Designing a minibinder for ferrous iron transport protein A

The binder covers a strand of the target, a neighbouring patch of hydrophobic side chains and several charged residues around them. The target is ferrous iron transport protein A from Calditrichota, and the sequence shown may be a single domain of it.

Target sequence: METRKRLTELLPGDQAIISKIEFADGETVRLRDLGLNEGIPVRVVRYAPLGDPIEIKFRGFYLSMRKAIARHVLVAESEKAADEVTAL

Starting binder, 63 residues: GKVKIVRVKDDKGNTATAIIEYDKDGEPLVLLLMPDSSPDPEFDDEFVEAILNGEAIEVEDIQ

Predicted starting complex, target first:
């Protein structure tokens, strides 16, 4: 049983493993060239105040993406140390 | 889309390389920040917004 989510469904502090990167309109962003590929662990750092873009951390880098891009990134949740500190 | 690579500095003095890819309308799609230092600083959303708006302090590379 696979729990697969879009990157945009994660909350700040959530960790996941990239399971698939798909662009429906054929637009190729340089994500793979920048090291964001299947199997890479990521952590959601935050969303901008308007909820877009999303910022993630992976491999010591920070990547901010529009939700329009991030929704094409599928993830599998890893063991998540859910942080009860909600920055609401 | 078009890609811009710049050297940037936040208000704490942390430097990084920023890679920005834009869509066909000229709007930013992604921003990758590669910090120069370890341990890696966390960049706040104001800094990220400044980079995207072209308002970040750019640091000239020595090369």
């Amino acid at each position: 049983m696979e729990t697969r989510k879009r990157l945009t469904e994660l909350l700040p502090g959530d960790q996941a493993i990239i399971s698939k990167i798909e662009f429906a309109d054929g637009e190729t962003v340089r994500l793979r060239d920048l090291g964001l590929n299947e199997g890479i662990p990521v952590r959601v750092v935050r969303y901008a105040p308007l909820g877009d873009p999303i910022e993630i951390k992976f491999r010591g880098f920070y990547l901010s993406m529009r939700k329009a891009i991030a929704r094409h990134v599928l993830v599998a949740e890893s063991e998540k140390a859910a942080d009860e500190v909600t920055a609401l | 889309g078009k890609v811009k690579i710049v050297r940037v500095k936040d208000d704490k003095g942390n430097t990084a390389t920023a890679i920005i890819e834009y869509d066909k309308d000229g709007e930013p799609l992604v921003l990758l920040l590669m910090p120069d230092s370890s341990p890696d600083p966390e960049f706040d959303d104001e800094f990220v917004e400044a980079i995207l708006n072209g308002e970040a302090i750019e640091v000239e590379d020595i090369q």

All structures and effects on binding here are computed rather than measured, so they may be mistaken. Each trial mutates the current lead, the best design so far, and is compared with it. Residues belong to the binder unless marked as the target's.

1. Does E to W at position 21, with D to G at position 44, improve, impair or maintain binding? In strand 2, E21 touches target V29 and hydrogen-bonds to the backbone of target R30, while loop residue D44 grazes target R46. The pair likely impairs binding and is dropped. W21 lies against target V29 and L34, but P41 and F43 lose their hold on target Y62 and R46. Glycine may loosen that loop, though either mutation could be responsible.

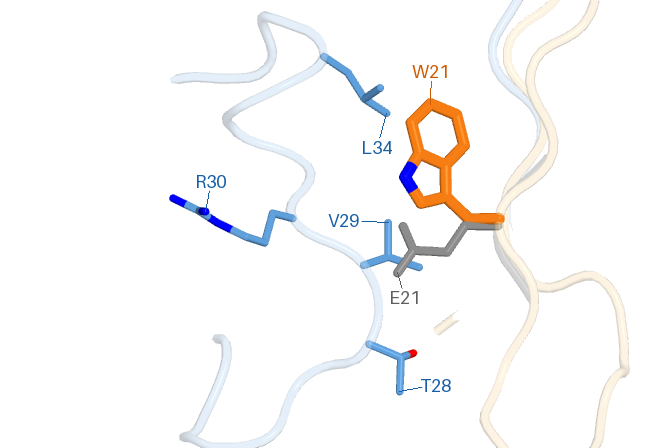
E to W at position 21, with the old side chain gray, the new one orange and target T28, V29, R30 and L34 blue. In every panel, a dashed line is a polar contact in that particular model; some don't hold up in repeat predictions, and the text doesn't count them.

2. What is the binding outcome of M to I at position 34, where strand 3 rests on target F61? No meaningful shift is predicted, and the current lead stays. I34 touches the same ring, suggesting that either hydrophobic side chain serves.

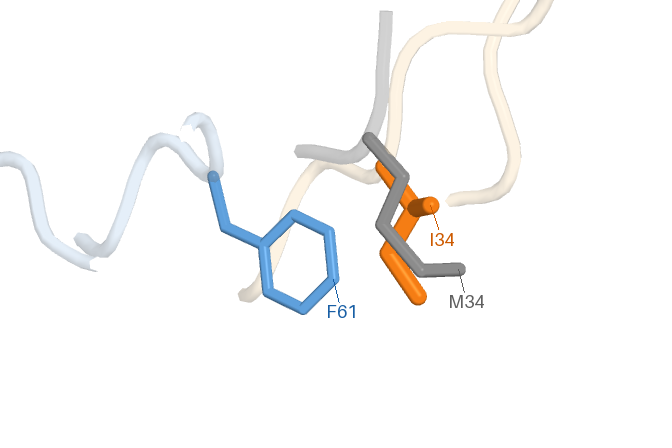
M to I at position 34, beside target F61.

3. In strand 3, L31 pairs backbone to backbone with target S64. Would skipping L to Y at position 31 mean missing a better binder? No, predicted binding declines, and leucine stays. Y31 settles against target R30, L31, L63, M65 and I69, the binder shifts, and L32 takes over the bond to target S64. The tyrosine appears to win its contacts by pulling the strand out of register.

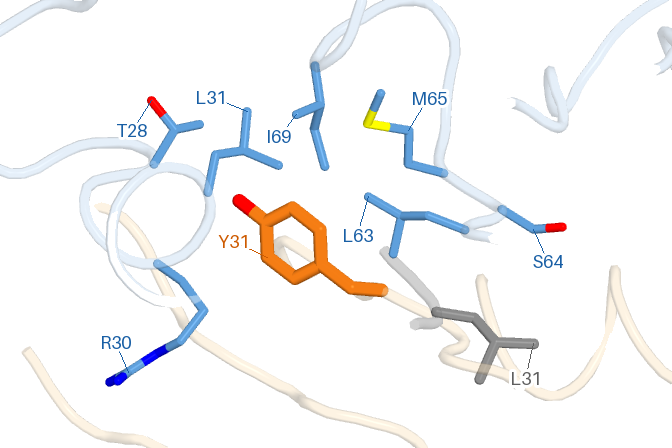
L to Y at position 31, among target R30, L31, L63, S64, M65 and I69.

4. L31 bonds to the backbone of target S64, and P35, further along strand 3, rests on target F61 and Y62. Could you say whether L to K at position 31, with P to R at position 35, improves affinity? Predicted affinity drops sharply, and neither is kept. No reliable bound arrangement emerges, so there are no contacts to interpret. Two new positive charges may suit this largely hydrophobic stretch poorly.

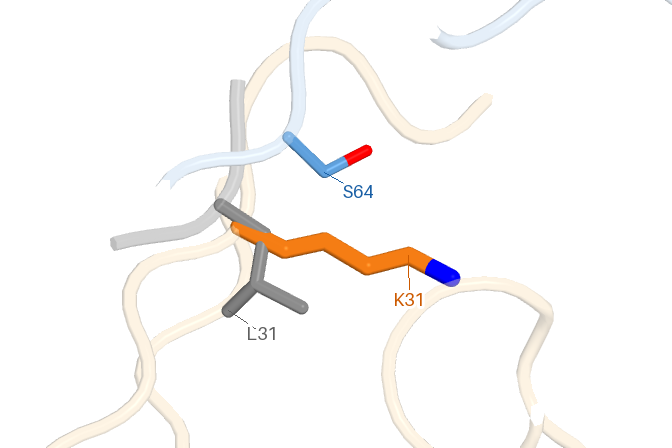
L to K at position 31, with target S64.

5. Good or bad for binding: V to W at position 30 with M to I at position 34? On strand 3, V30 touches target V29 and M65, and M34 touches target F61. Good, by prediction, and the pair joins the current lead. W30 spreads across target R30, L31, L34, L63 and M65, while I34 stays on target F61. Since I34 alone makes little difference in trial 2, the gain probably comes from the broad tryptophan ring covering hydrophobic surface beyond valine's reach.

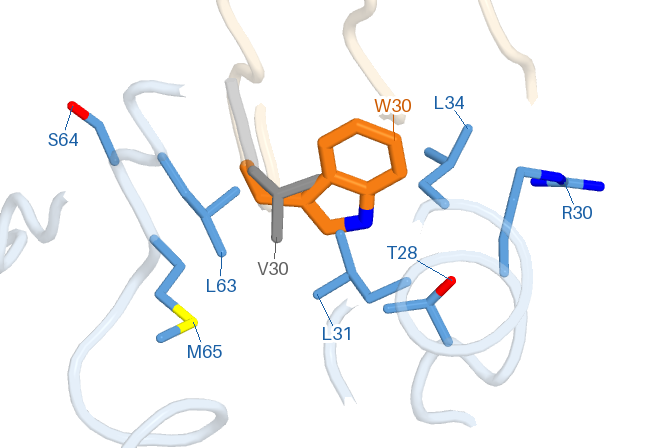
V to W at position 30, among target R30, L31, L34, L63 and M65.

6. L31 pairs with target S64, and its strand neighbour L32 nestles among target L34, F58, F61 and L63. Would you expect L to F at position 31, with L to K at position 32, to improve, impair or maintain binding? The pair likely impairs it severely and is discarded. F31 keeps the backbone bond. K32 hydrogen-bonds to the backbone of target L34, but of the hydrophobic cluster it lies against only target F61. A charge in this greasy site is the plausible cause, although it is not tested alone.

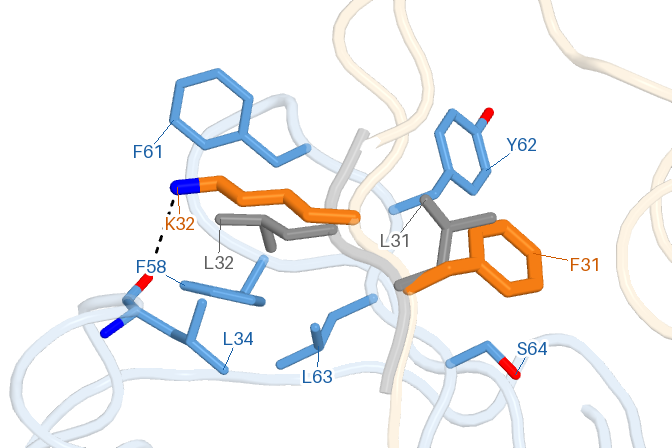
L to K at position 32 and L to F at position 31, with target L34, F58, F61, L63 and S64.

7. In helix 1, D45 forms a salt bridge with target R46 but sits near the like charge of target E55. What does D to E at position 45 do to binding? An improvement is predicted, and E45 is carried forward. It lies against target R46 and P49, without the salt bridge, and binder E27 gains a backbone hydrogen bond to target R66. The extra methylene may add packing while moving the acid clear of target E55.

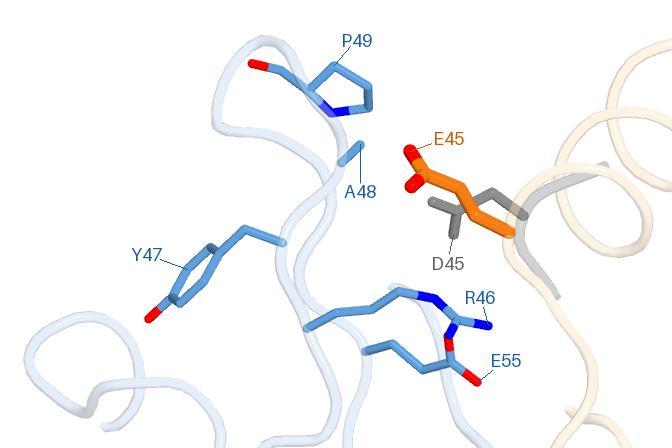
D to E at position 45, near target R46, P49 and E55.

8. L32 sits among target L34, F58, F61 and L63, while loop residue E42 only brushes target V45, R46 and Y62. Would leaving out L to W at position 32, with E to A at position 42, cost us a better binder? No, modelled binding falls steeply, and the current lead stands. W32 keeps all of leucine's partners and adds target L31, A42 remains peripheral, and binder E27 loses its bond to target R66. These contacts hardly explain so large a fall, though tryptophan may be too bulky here.

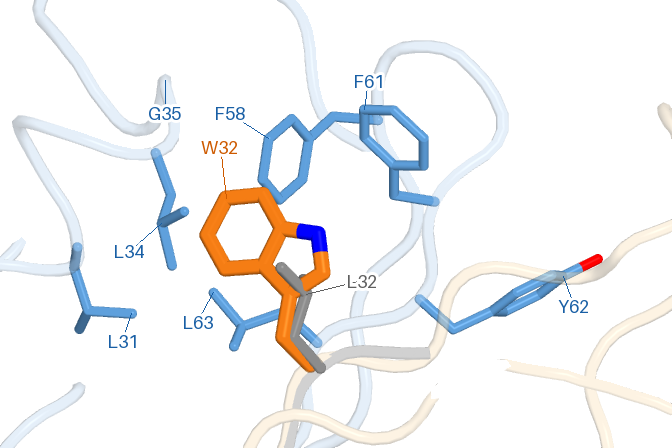
L to W at position 32, among target L31, L34, F58, F61 and L63.

9. Does affinity improve with K to D at position 12, E to K at position 27 and D to S at position 44? All lie in loops: K12 has no lasting contact, E27 makes a backbone hydrogen bond to target R66, and D44 grazes target R46. No, computed affinity is steady, and none is retained. K27 keeps the bond despite the reversed charge, as one would expect of a backbone contact.

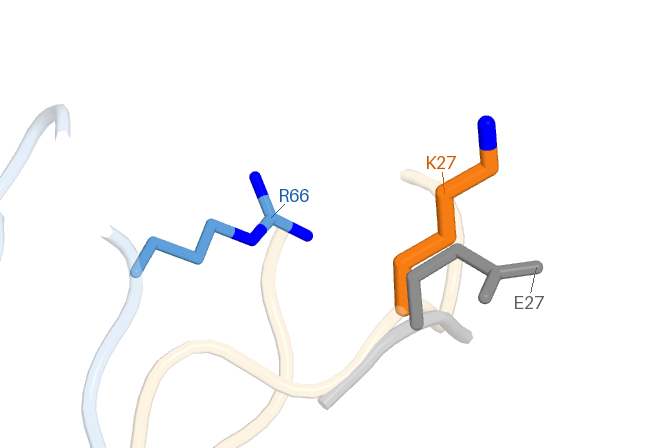
E to K at position 27, beside target R66.

10. L32 occupies the target's hydrophobic cluster, loop residue F43 holds target R46 and Y62, and E45 touches target R46 and P49. Good or bad for binding: L to I at position 32, F to H at position 43 and E to V at position 45? Bad, in the prediction, so all three are dropped. The binder shifts, I32 loses target L34 and F58, H43 has no stable contact, and V45 touches target R46 and A48. Lost hydrophobic packing is a likely cause, but no single mutation can be blamed.

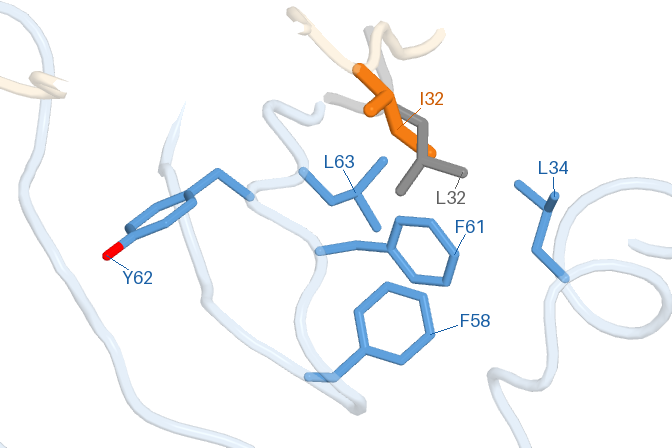
L to I at position 32, with target L34, F58, F61 and L63.

11. In strand 3, L33 pairs with the backbone of target Y62. Is L to I at position 33 likely to improve, impair or maintain binding? It likely maintains it, and the current lead is unchanged. I33 makes the same bond, which seems indifferent to this modest change of side chain.

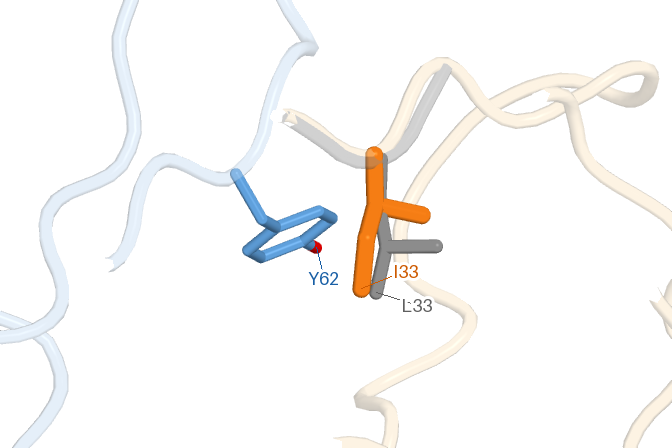
L to I at position 33, beside target Y62.

12. What is the binding outcome of E to Q at position 21, D to S at position 44 and E to V at position 58? E21 now only skims target E27 and R30, D44 grazes target R46, and loop residue E58 has no lasting contact. The prediction is an improvement, and all three enter the current lead. Q21 touches target E27 and hydrogen-bonds to target R30, G1 and W30 gain hydrogen bonds to target E27, and S44 and V58 add no contacts. Replacing an acid with a neutral amide beside target E27 may ease repulsion, though this trial cannot assign the credit.

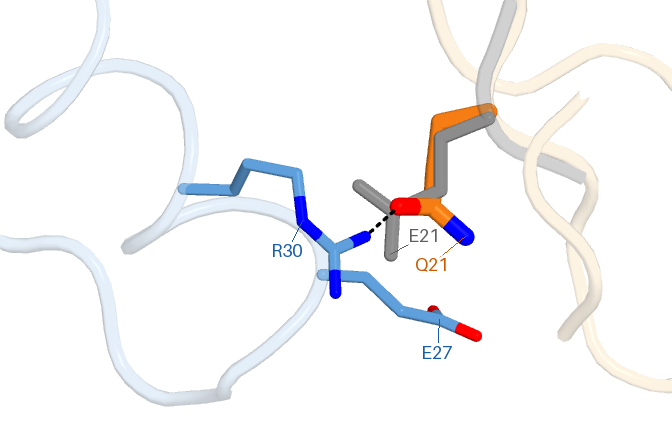
E to Q at position 21, near target E27 and R30.

13. Binder E27 makes a backbone hydrogen bond from its loop to target R66. Would passing over E to A at position 27 mean missing a better binder? No, it is predicted to bind about the same, and glutamate stays. A27 only brushes target R66, so this contact appears dispensable.

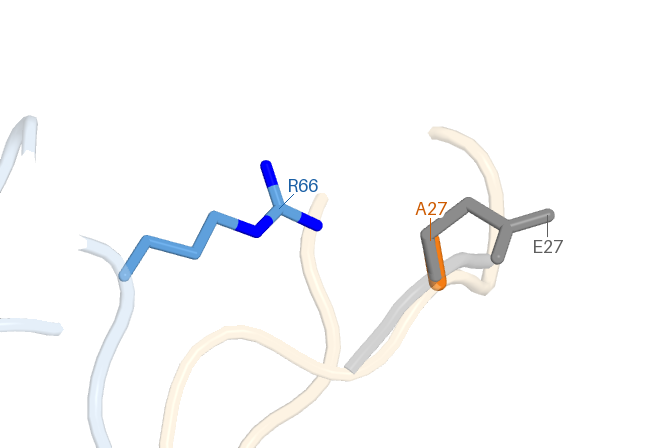
E to A at position 27, beside target R66.

14. Loop residue D40 lies against target K57 and G60 and forms a salt bridge with that lysine. Can you tell whether D to E at position 40 improves affinity? Yes, predicted affinity improves, and E40 is kept. It preserves those contacts and also reaches target Y62. The longer side chain probably adds packing without sacrificing the charge pair.

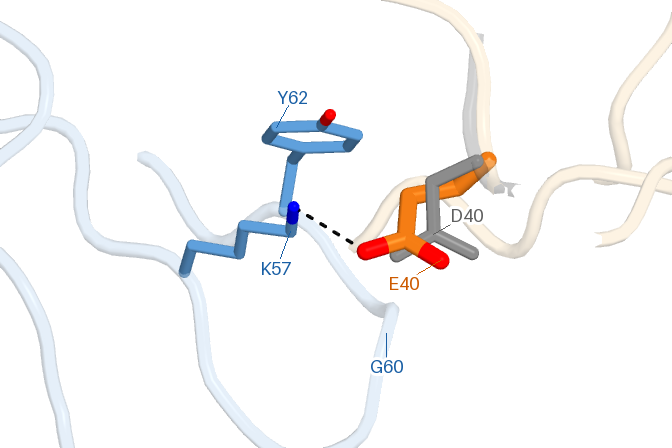
D to E at position 40, with target K57, G60 and Y62.

15. Neither F47 in helix 1 nor D61 in strand 4 makes lasting contact with the target. Good or bad for binding: F to Y at position 47 with D to V at position 61? Neither, as computed, and the current lead stays. Both new residues remain off the interface. Elsewhere, E40 trades its contacts with target K57 and G60 for a hydrogen bond to target Y62, which suggests its salt bridge is replaceable.

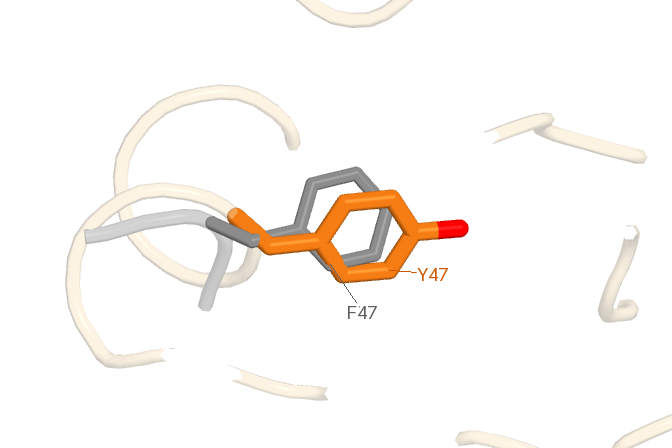
F to Y at position 47, with no target residue close enough to draw.

16. G1 hydrogen-bonds to target E27, and L29 in strand 3 pairs with the backbone of target R66 while touching target E27 and I69. E40 bridges to target K57 and touches target G60 and Y62. Do G to V at position 1, L to F at position 29 and E to L at position 40 improve, impair or maintain binding? They likely impair it greatly, and none survives. V1 loses contact, F29 and L40 keep their packing but lose the backbone pairing and salt bridge respectively, and Q21 and W30 lose hydrogen bonds. The combined loss of polar contacts probably matters, though each mutation's share is unknown.

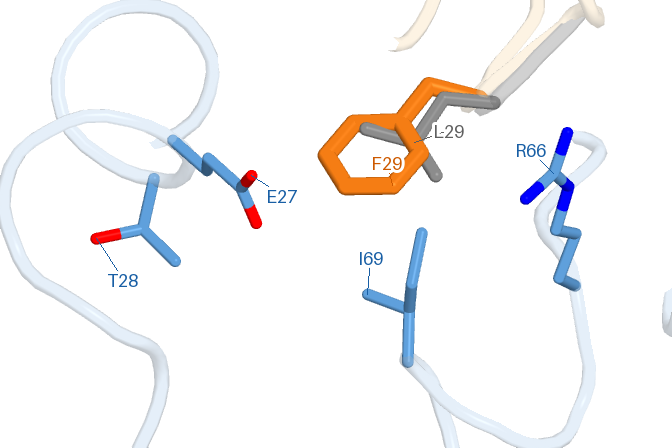
L to F at position 29, among target E27, T28, R66 and I69.

17. R7 in strand 1 and D36 in a loop have no stable contact with the target. What happens to binding with R to K at position 7 and D to E at position 36? An improvement is predicted, and both join the current lead. Neither new residue makes a lasting contact, so the interface does not explain the gain.

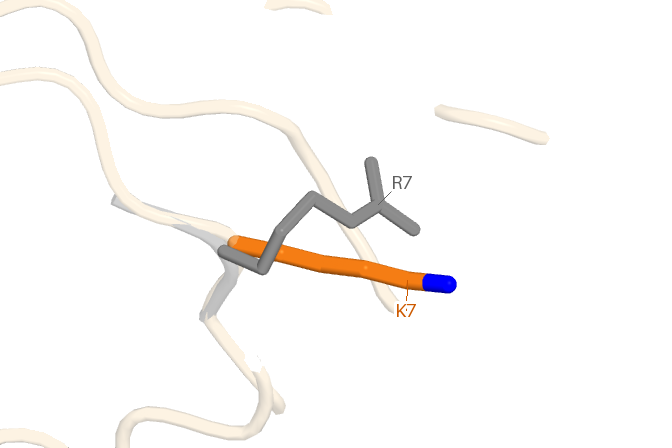
R to K at position 7, with no target residue close enough to draw.

The design from trial 17 is the best overall and is predicted to bind far better than the start, with a confidently modelled interface. It carries the new residues K7, Q21, W30, I34, E36, E40, S44, E45 and V58.

Final binder: GKVKIVKVKDDKGNTATAIIQYDKDGEPLWLLLIPESSPEPEFSEEFVEAILNGEAIVVEDIQ

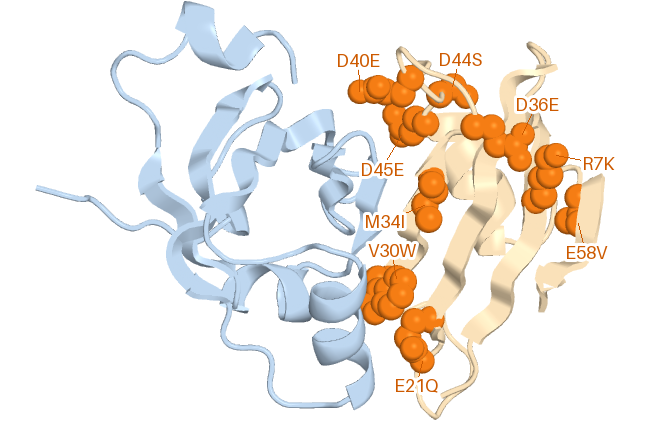
The whole final complex, with the target pale blue, the binder pale orange and side chains that differ from the start as orange spheres.

The predictions favor a binder whose strand 3 stays in register, with positions 29, 31 and 33 pairing with the backbones of target R66, S64 and Y62. Leucine serves at all three, and isoleucine also serves at 33. Between them, the favored side chains are tryptophan at 30, covering target L31, L34, L63 and M65, and leucine at 32, among target L34, F58, F61 and L63. Methionine or isoleucine at 34, together with P35 and F43, covers target F61 and Y62.

Around this core, the predictions favor glutamate over aspartate at 40 and 45, and possibly a neutral amide at 21, while position 27 tolerates either charge or none. They argue against tyrosine at 31 and, on the evidence of combined mutations only, against adding positive charge to strand 3, replacing L32 or loosening the contacts of P41 and F43. A larger side chain is favored only where it adds packing without disturbing the strand pairing, and even then extra contacts are no guarantee of better predicted binding.